# Mutating a minibinder against a SecDF P1 head subdomain protein

The target is the SecDF P1 head subdomain domain-containing protein from Azorhizobium oxalatiphilum.

Target sequence: MILPGLLCALTLMTAPARADTVSLAAAKAVALKDPYSGRPAVTVQLTAESRHDLAALTQAHVGGQVEVRVRGRVLVTLAVRDPITSGTFSVAGLSPEEAETLAAELGAGALIEVKTLPPGH

Starting binder sequence: RREVYMFVGSEKDQRVFFEILREARERGLSEEEIIRELARRFGVDVEEVRAEYRRARAEALRTGVASVVVAFRRPDGSEVQWLFVFPEQ

The two are predicted to dock like this:
Amino acid sequence: MILPGLLCALTLMTAPARADTVSLAAAKAVALKDPYSGRPAVTVQLTAESRHDLAALTQAHVGGQVEVRVRGRVLVTLAVRDPITSGTFSVAGLSPEEAETLAAELGAGALIEVKTLPPGH
Amino acid sequence: RREVYMFVGSEKDQRVFFEILREARERGLSEEEIIRELARRFGVDVEEVRAEYRRARAEALRTGVASVVVAFRRPDGSEVQWLFVFPEQ
Repeated sequence: MILPGLLCALTLMTAPARADTVSLAAAKAVALKDPYSGRPAVTVQLTAESRHDLAALTQAHVGGQVEVRVRGRVLVTLAVRDPITSGTFSVAGLSPEEAETLAAELGAGALIEVKTLPPGH
Repeated sequence: RREVYMFVGSEKDQRVFFEILREARERGLSEEEIIRELARRFGVDVEEVRAEYRRARAEALRTGVASVVVAFRRPDGSEVQWLFVFPEQ
């Protein structure tokens, strides 16, 4: 007794995962001094909607990678081991100029873009 | 650029995390000492933290991505998420 049809059904997955991007709005962005490096960090509080969007994106892409960008600049590339469910995070290790620029951009309404990366580099 | 890192969590948890990193730099703590201090301060099992560190390091080596986000749940039901950053070289 053989189940060749079951194997064929498993091979009929029709769509590979696509790269996705979400745009996140900061409700608050504050520059502070990172006590580890002595360099500035920017603490970001997302809007409730953006917290939800980030959690949904990272939930859908656990095991993948995401790029975090503002104004076209990549801030960090992350491997996602777990969904990111917090609405608050800090970007640390910045130069004084980078932190001032980032905090000003977010305070002026610039969006944080989180982009999933395709598998298989 | 690979020295840029992100920590997710409440402002209170972020302050504790940064205090541990500052102490680690000032006292020259080893990775094991940092792992133990993270586990102690956040109330997470040290064996779980060490295991996730190992997985994060293996992921970084496999993918070339230096940063990995890992979540831990405290006994009170709250969550802390850490970013492990592995410098190139």

All structures and outcomes described here are computed predictions, and none comes from an experiment.

## Step 1: Phe18 to Glu and Ser67 to Gln

Binder Phe18, in the first helix, rests against target Asp34, Pro35 and Ser90. Binder Ser67, in the second strand, touches target Leu78 and pairs backbones with Ala79. The calculation disfavors the double mutation, so the starting design remains the parent. The variant cannot be placed reliably on the target, which leaves no new contacts to interpret.

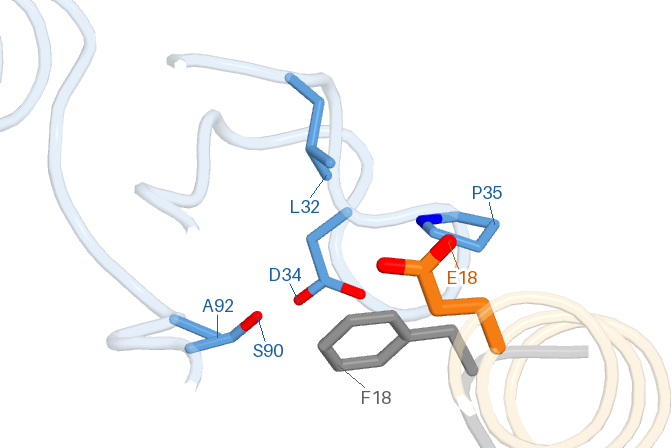
Phe18 to Glu, overlaid on the parent's pose near target Asp34, Pro35 and Ser90, with the old side chain gray, the new one orange and target residues blue. Throughout, dashed lines are the polar contacts of just the one model drawn; the discussion ignores those that don't recur across predictions.

## Step 2: Ser67 to Gln

Now only the serine beside target Leu78 and Ala79 changes. The modelled interface is about as good as before, and the parent stays. Glutamine makes the same contacts, which points to Glu18 as the liability in step 1, at least in that sequence.

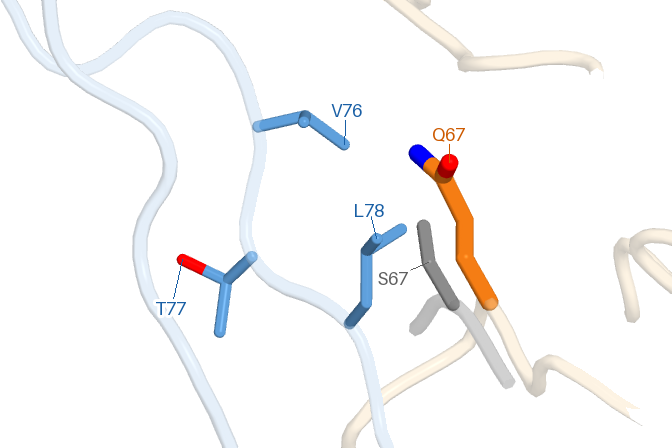
Ser67 to Gln beside target Val76, Thr77 and Leu78.

## Step 3: Phe7 to Tyr and Ser67 to Gln

The same glutamine comes with a mutation in the binder's first strand, where Phe7 pairs backbones with target Ser90. The modelled interface improves, and both mutations enter the parent. Tyr7 keeps that pairing and also lies against target Ala92, while binder Val69 gains a backbone hydrogen bond to target Asp82. Since Gln67 alone is neutral, the tyrosine probably makes the difference, by itself or in combination.

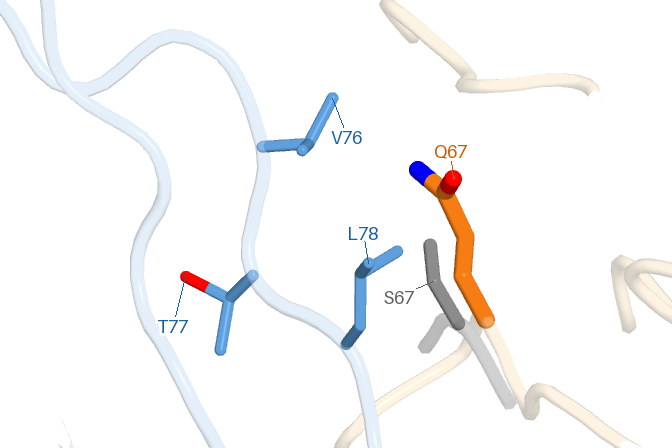
Ser67 to Gln, with target residues Val76 through Leu78.

## Step 4: Val4 to Ile, Tyr7 to Phe and Gln81 to Val

Binder Val4 touches target Val76 and Leu94, and binder Tyr7 meets target Ser90 and Ala92. From the binder's third strand, Gln81 hydrogen-bonds to the target loop at Pro83, Thr85 and Ser86. This combination is disfavored and dropped. Phe7 retains the tyrosine's contacts, but Ile4 loses target Val76 and Val81 only grazes the loop. A valine side chain cannot hydrogen-bond, a plausible cost, although the mutations are not separated.

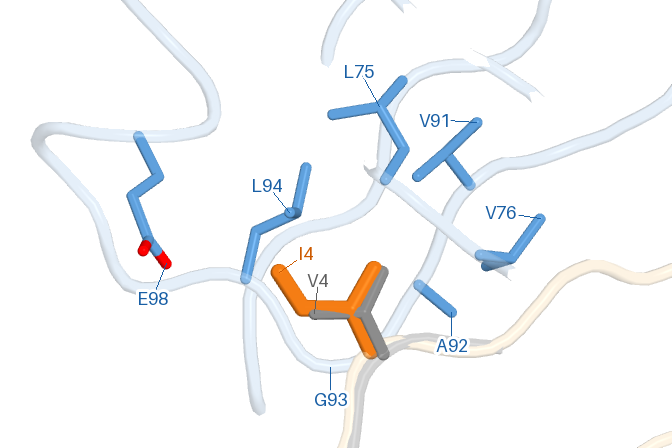
Val4 to Ile among target Leu75, Val76 and Leu94.

## Step 5: Met6 to Asn

Binder Met6 reaches from the first strand to target Val76, Leu78 and Phe89. With asparagine, the modelled interface deteriorates, so methionine stays. Asn6 merely brushes target Ser90 and Ala92, the binder shifts, and its Val4 loses target Val76 and Leu94. A short polar amide is probably a poor substitute for a flexible hydrophobic chain on this greasy surface.

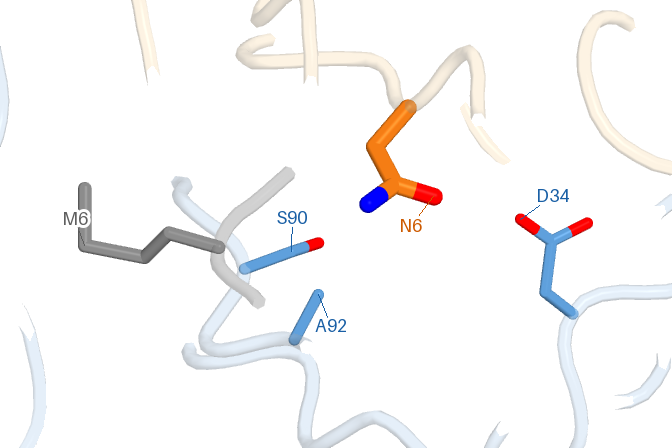
Met6 to Asn, with the parent overlaid on the new pose near target Asp34, Ser90 and Ala92.

## Step 6: Glu3 to Lys and Gln81 to Glu

Binder Glu3 hardly reaches target Ala92 and Gly93, whereas binder Gln81 engages the target loop from Pro83 to Ser86. The pair is disfavored, and neither is kept. Lys3 remains peripheral. Glu81 hydrogen-bonds to target Thr85 and Ser86 but loses the bond to the Pro83 backbone. That carbonyl needs a donor, which glutamine supplies and charged glutamate lacks. Valine lacks one too, so this could explain both results, though neither mutation is tested alone.

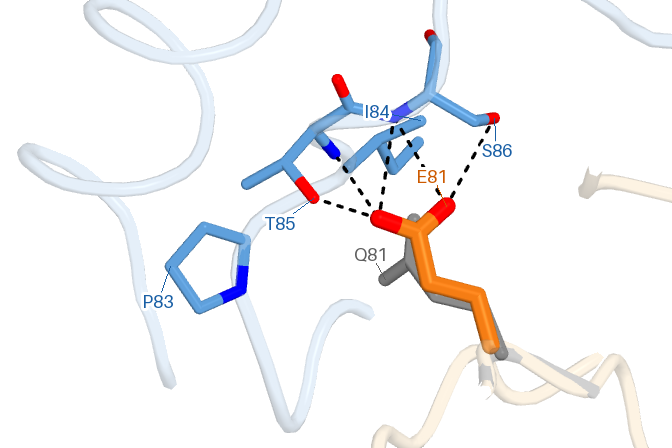
Gln81 to Glu beside target Pro83, Ile84, Thr85 and Ser86.

## Step 7: Val8 to Phe, Phe42 to Leu and Val70 to Thr

Binder Val8 only skims target Ile84, Thr88 and Phe89. Binder Phe42 has no lasting contact, and Val70 leans on target Arg81. The modelled interface improves greatly, and all three mutations are carried forward. Phe8 settles against target Leu54, Ile84 and Phe89, Thr70 hydrogen-bonds to target Asp82, and Leu42 stays out of the interface. Filling a hydrophobic recess with a ring is an attractive explanation, but this step cannot divide the credit.

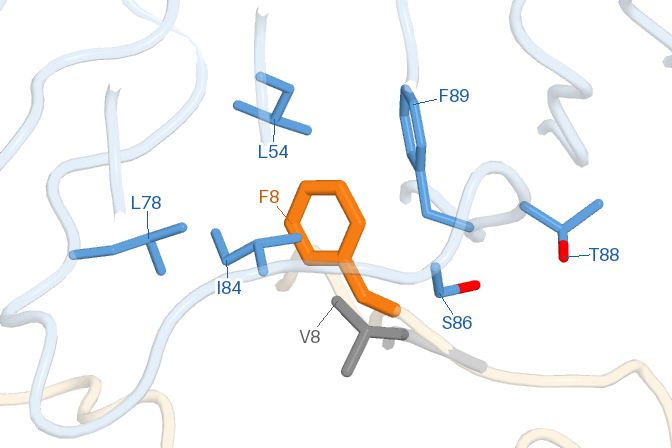
Val8 to Phe among target Leu54, Leu78, Ile84 and Phe89.

## Step 8: Tyr5 to Met and Val68 to Thr

Binder Tyr5 pairs backbones with target Ala92, and binder Val68 lies against target Ala79 and Arg81. The calculation strongly disfavors the variant, leaving the parent in place. Met5 preserves the pairing, while Thr68 trades nonpolar contact for hydrogen bonds to the target backbone. Those bonds may not repay the lost packing and the cost of burying a hydroxyl, though removing the Tyr5 ring could also matter.

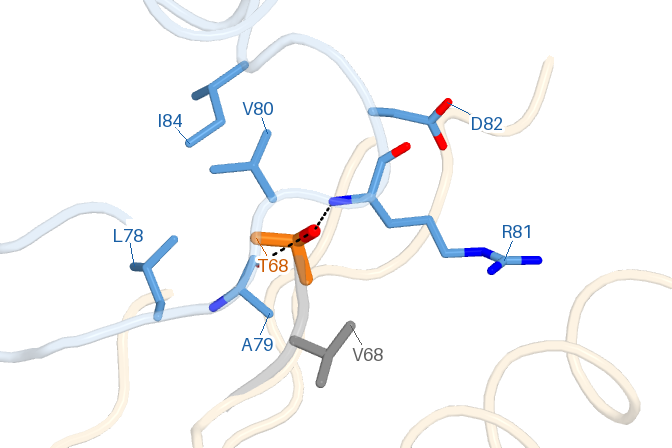
Val68 to Thr near target Ala79, Val80 and Arg81.

## Step 9: Phe8 to Tyr

This mutation adds a hydroxyl to the binder ring that meets target Leu54, Ile84 and Phe89. The modelled interface deteriorates, and phenylalanine is retained. Tyr8 still touches target Ile84 and Phe89 but loses Leu54. The hydroxyl probably fits poorly in these nonpolar surroundings.

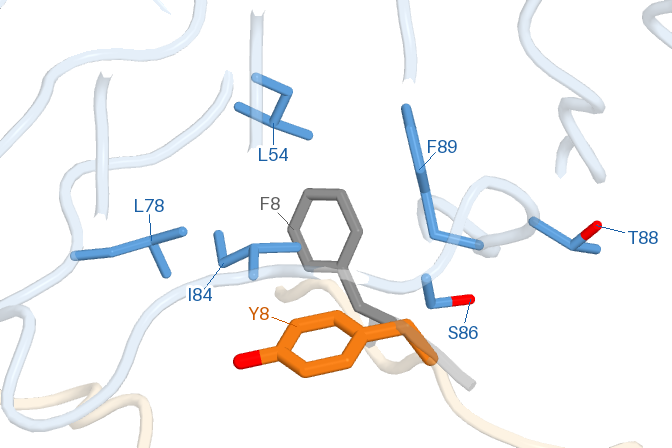
Phe8 to Tyr with target Leu54, Ile84 and Phe89.

## Step 10: Val4 to His and Phe8 to Tyr

The same ring substitution accompanies a change to binder Val4, which contacts target Val76 and Leu94. This variant is also disfavored and set aside. His4 hydrogen-bonds to target Glu98 and the Leu75 backbone but gives up Val76, and Tyr8 again misses target Leu54. The tyrosine could account for the result, so histidine's own effect is uncertain.

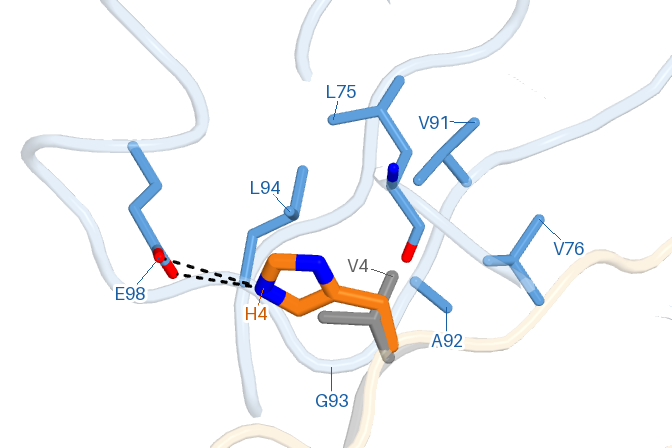
Val4 to His near target Leu75, Val76, Leu94 and Glu98.

## Step 11: Phe8 to Leu and Glu19 to Gly

Binder Phe8 occupies the hydrophobic recess, while Glu19, in the binder's first helix, touches target Tyr36. The calculation favors the parent over this variant. Leu8 makes only glancing contacts, and Gly19 makes no lasting ones. Hydrophobicity without the ring's reach seems insufficient at position 8, although glycine may also weaken the helix.

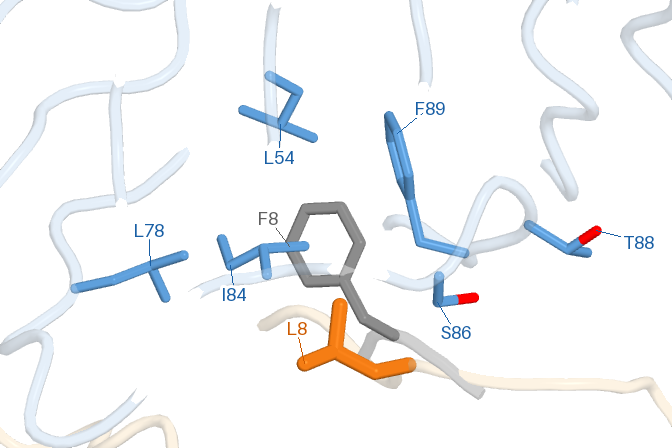
Phe8 to Leu among target Leu54, Ile84, Thr88 and Phe89.

## Step 12: Phe8 to Gly and Gln81 to Val

Both binder residues touch target Ile84, Phe8 from within the recess and Gln81 while hydrogen-bonding to the surrounding loop. The modelled interface deteriorates sharply, and the parent stands. Gly8 and Val81 are left with only marginal contacts. The large loss probably reflects removing aromatic packing and polar anchoring together from the same region.

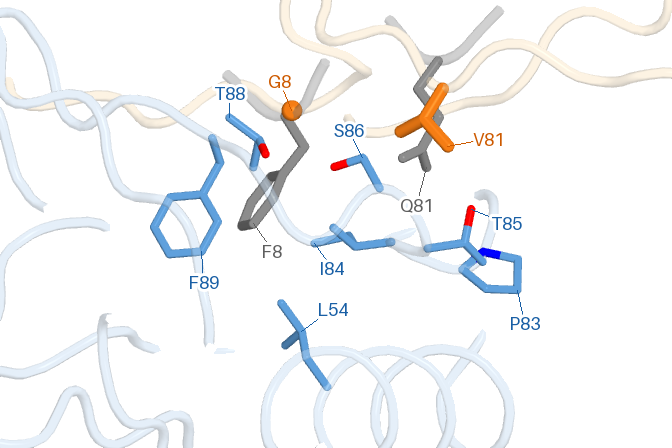
Phe8 to Gly and Gln81 to Val, with target Leu54, Pro83, Ile84, Thr85 and Phe89.

## Step 13: Phe18 to Glu and Ala60 to Ser

In this parent, binder Phe18 touches target Asp34, Ser90 and Ala92, while Ala60, in the binder's third helix, has no persistent contact. The pair is favored by the calculation and becomes part of the parent. Ser60 stays off the target, and Glu18 sits near the like-charged target Asp34, so their contacts do not explain the gain. The contrast with step 1 suggests that the effect of Glu18 depends on the rest of the binder, which may now be better anchored.

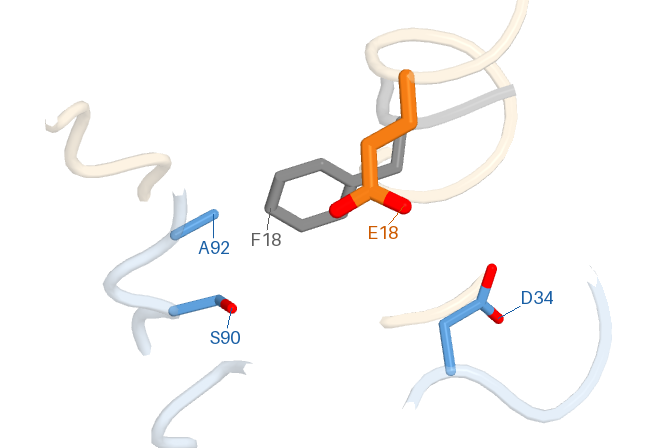
Phe18 to Glu beside target Asp34, Ser90 and Ala92.

## Step 14: Phe17 to Asn

Binder Phe17, in the first helix, makes no sustained contact with the target. Replacing it improves the modelled interface, and Asn17 is carried forward. The asparagine does not engage the target either, but binder Val4 gains target Leu75, Tyr7 gains target Ala92, and binder Gln14 hydrogen-bonds to the target Ser90 backbone. The benefit is presumably indirect, perhaps through a small adjustment of the helix.

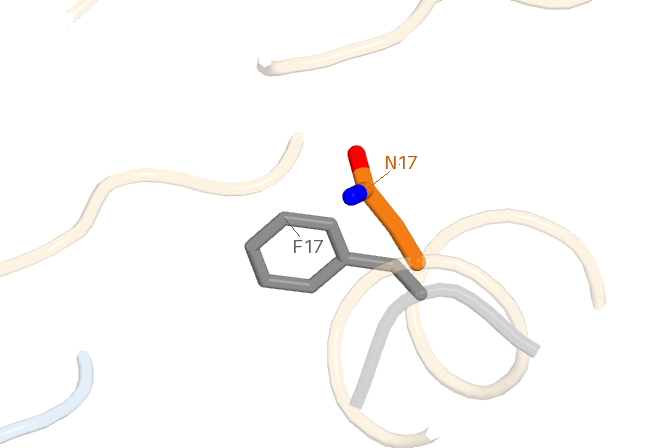
Phe17 to Asn, with no target residue near enough to draw.

## Step 15: Glu3 to Arg

Binder Glu3 lies at the fringe of the interface, by target Ala92 and Gly93. Reversing its charge leaves the calculation essentially indifferent, and the parent is kept. Arg3 is just as loosely engaged, suggesting that charge matters little here. That also makes Glu81 the likelier cause of the loss in step 6.

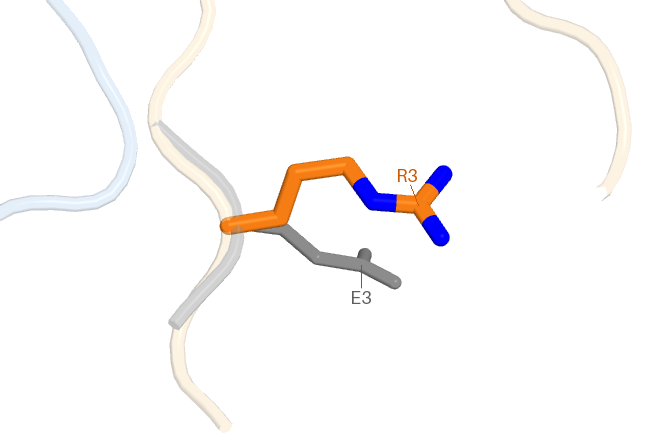
Glu3 to Arg, with no target residue within drawing range.

## Step 16: Val4 to Ile and Ala71 to Ile

Binder Val4 now touches target Leu75, Val76 and Leu94, and binder Ala71 sits against target Asp82. The modelled interface neither improves nor deteriorates appreciably, so neither mutation is adopted. Both isoleucines keep the same partners, with Ile71 adding a hydrogen bond from its backbone to target Asp82. The extra bulk apparently finds little more to cover.

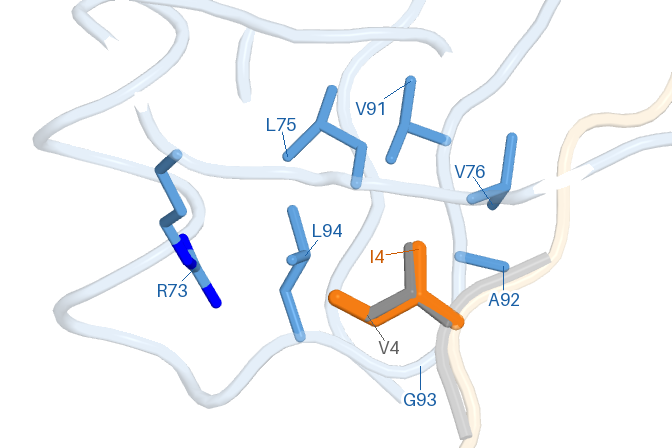
Val4 to Ile near target Arg73, Leu75, Val76 and Leu94.

## Step 17: Arg1 to Glu and Val4 to Ile

Binder Arg1 has no stable target partner, and Val4 sits on the same hydrophobic patch. Again the calculation shows no real preference, and the parent stays. Glu1 remains free, while Ile4 keeps target Leu75, Val76 and Leu94. The patch seems to accept either branched side chain, hinting that the loss in step 4 comes from its other mutations.

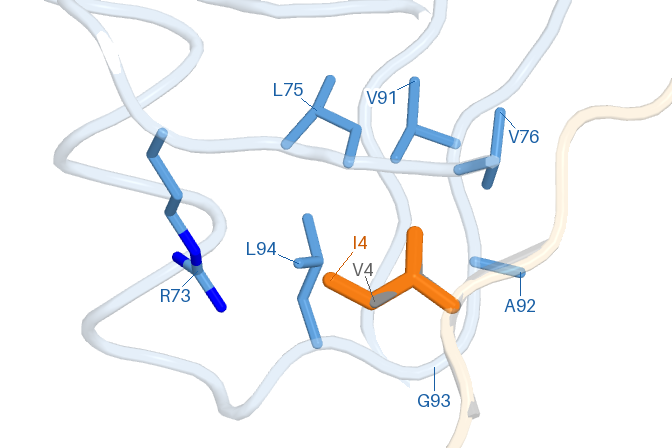
Val4 to Ile with target Leu75, Val76 and Leu94.

## Step 18: Met6 to Thr and Arg55 to Ala

Binder Met6 spans target Val68, Val76 and Phe89. Binder Arg55, in the third helix, lies against target Arg81 despite their shared charge. The pair is strongly disfavored and discarded. Thr6 retains only target Val76, and Ala55 scarcely reaches target Arg81. As with asparagine, a shorter, more polar residue at position 6 probably leaves hydrophobic surface uncovered. Any relief of charge repulsion fails to compensate, and losing the arginine's packing may add to the cost.

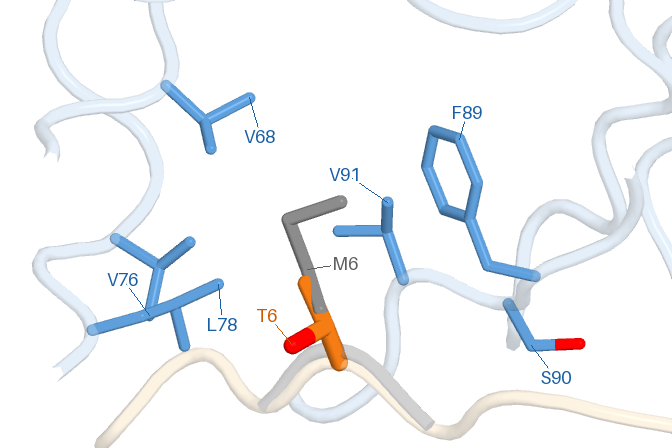
Met6 to Thr among target Val68, Val76, Leu78 and Phe89.

## The resulting design and what the target wants

The best design is the parent established in step 14. It carries Phe7 to Tyr, Val8 to Phe, Phe17 to Asn, Phe18 to Glu, Phe42 to Leu, Ala60 to Ser, Ser67 to Gln and Val70 to Thr. The calculation strongly favors it over the start and predicts its interface with confidence.

Final binder sequence: RREVYMYFGSEKDQRVNEEILREARERGLSEEEIIRELARRLGVDVEEVRAEYRRARAESLRTGVAQVVTAFRRPDGSEVQWLFVFPEQ

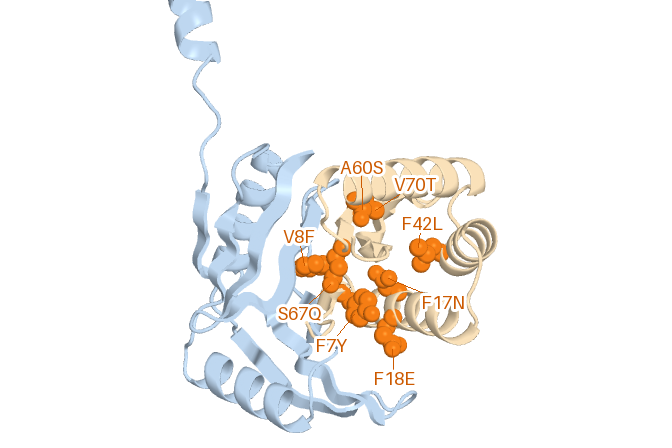
The final complex, with the target pale blue, the binder pale orange and the side chains that differ from the start as orange spheres.

The predictions favor a binder that pairs backbones with two stretches of the target. Binder positions 5, 7 and 9 meet target Ala92, Ser90 and Thr88, while positions 67 and 69 meet target Ala79 and Arg81. Between these stretches, the preferred binder side chains are a long hydrophobic methionine at 6 and a phenylalanine at 8, both against target Phe89. Tyrosine appears useful at 7, and valine or isoleucine suits position 4.

Around that core, the favored designs keep binder Gln81 as a hydrogen-bond donor to the target loop, and binder Val68 and Arg55 against target Arg81, although this evidence comes from combined mutations. In the final model, binder Glu52 and Glu59 also form salt bridges with that target arginine. Binder Asn17 helps without a direct contact, and Glu18 is accepted only in the later sequence, alongside Ser60.

The predictions argue most clearly against short polar residues at binder position 6 and against adding a hydroxyl to the ring at 8. Variants that remove that ring, or the amide at binder position 81, also fare worse. Additional hydrogen bonds do not rescue the variants that give up hydrophobic packing.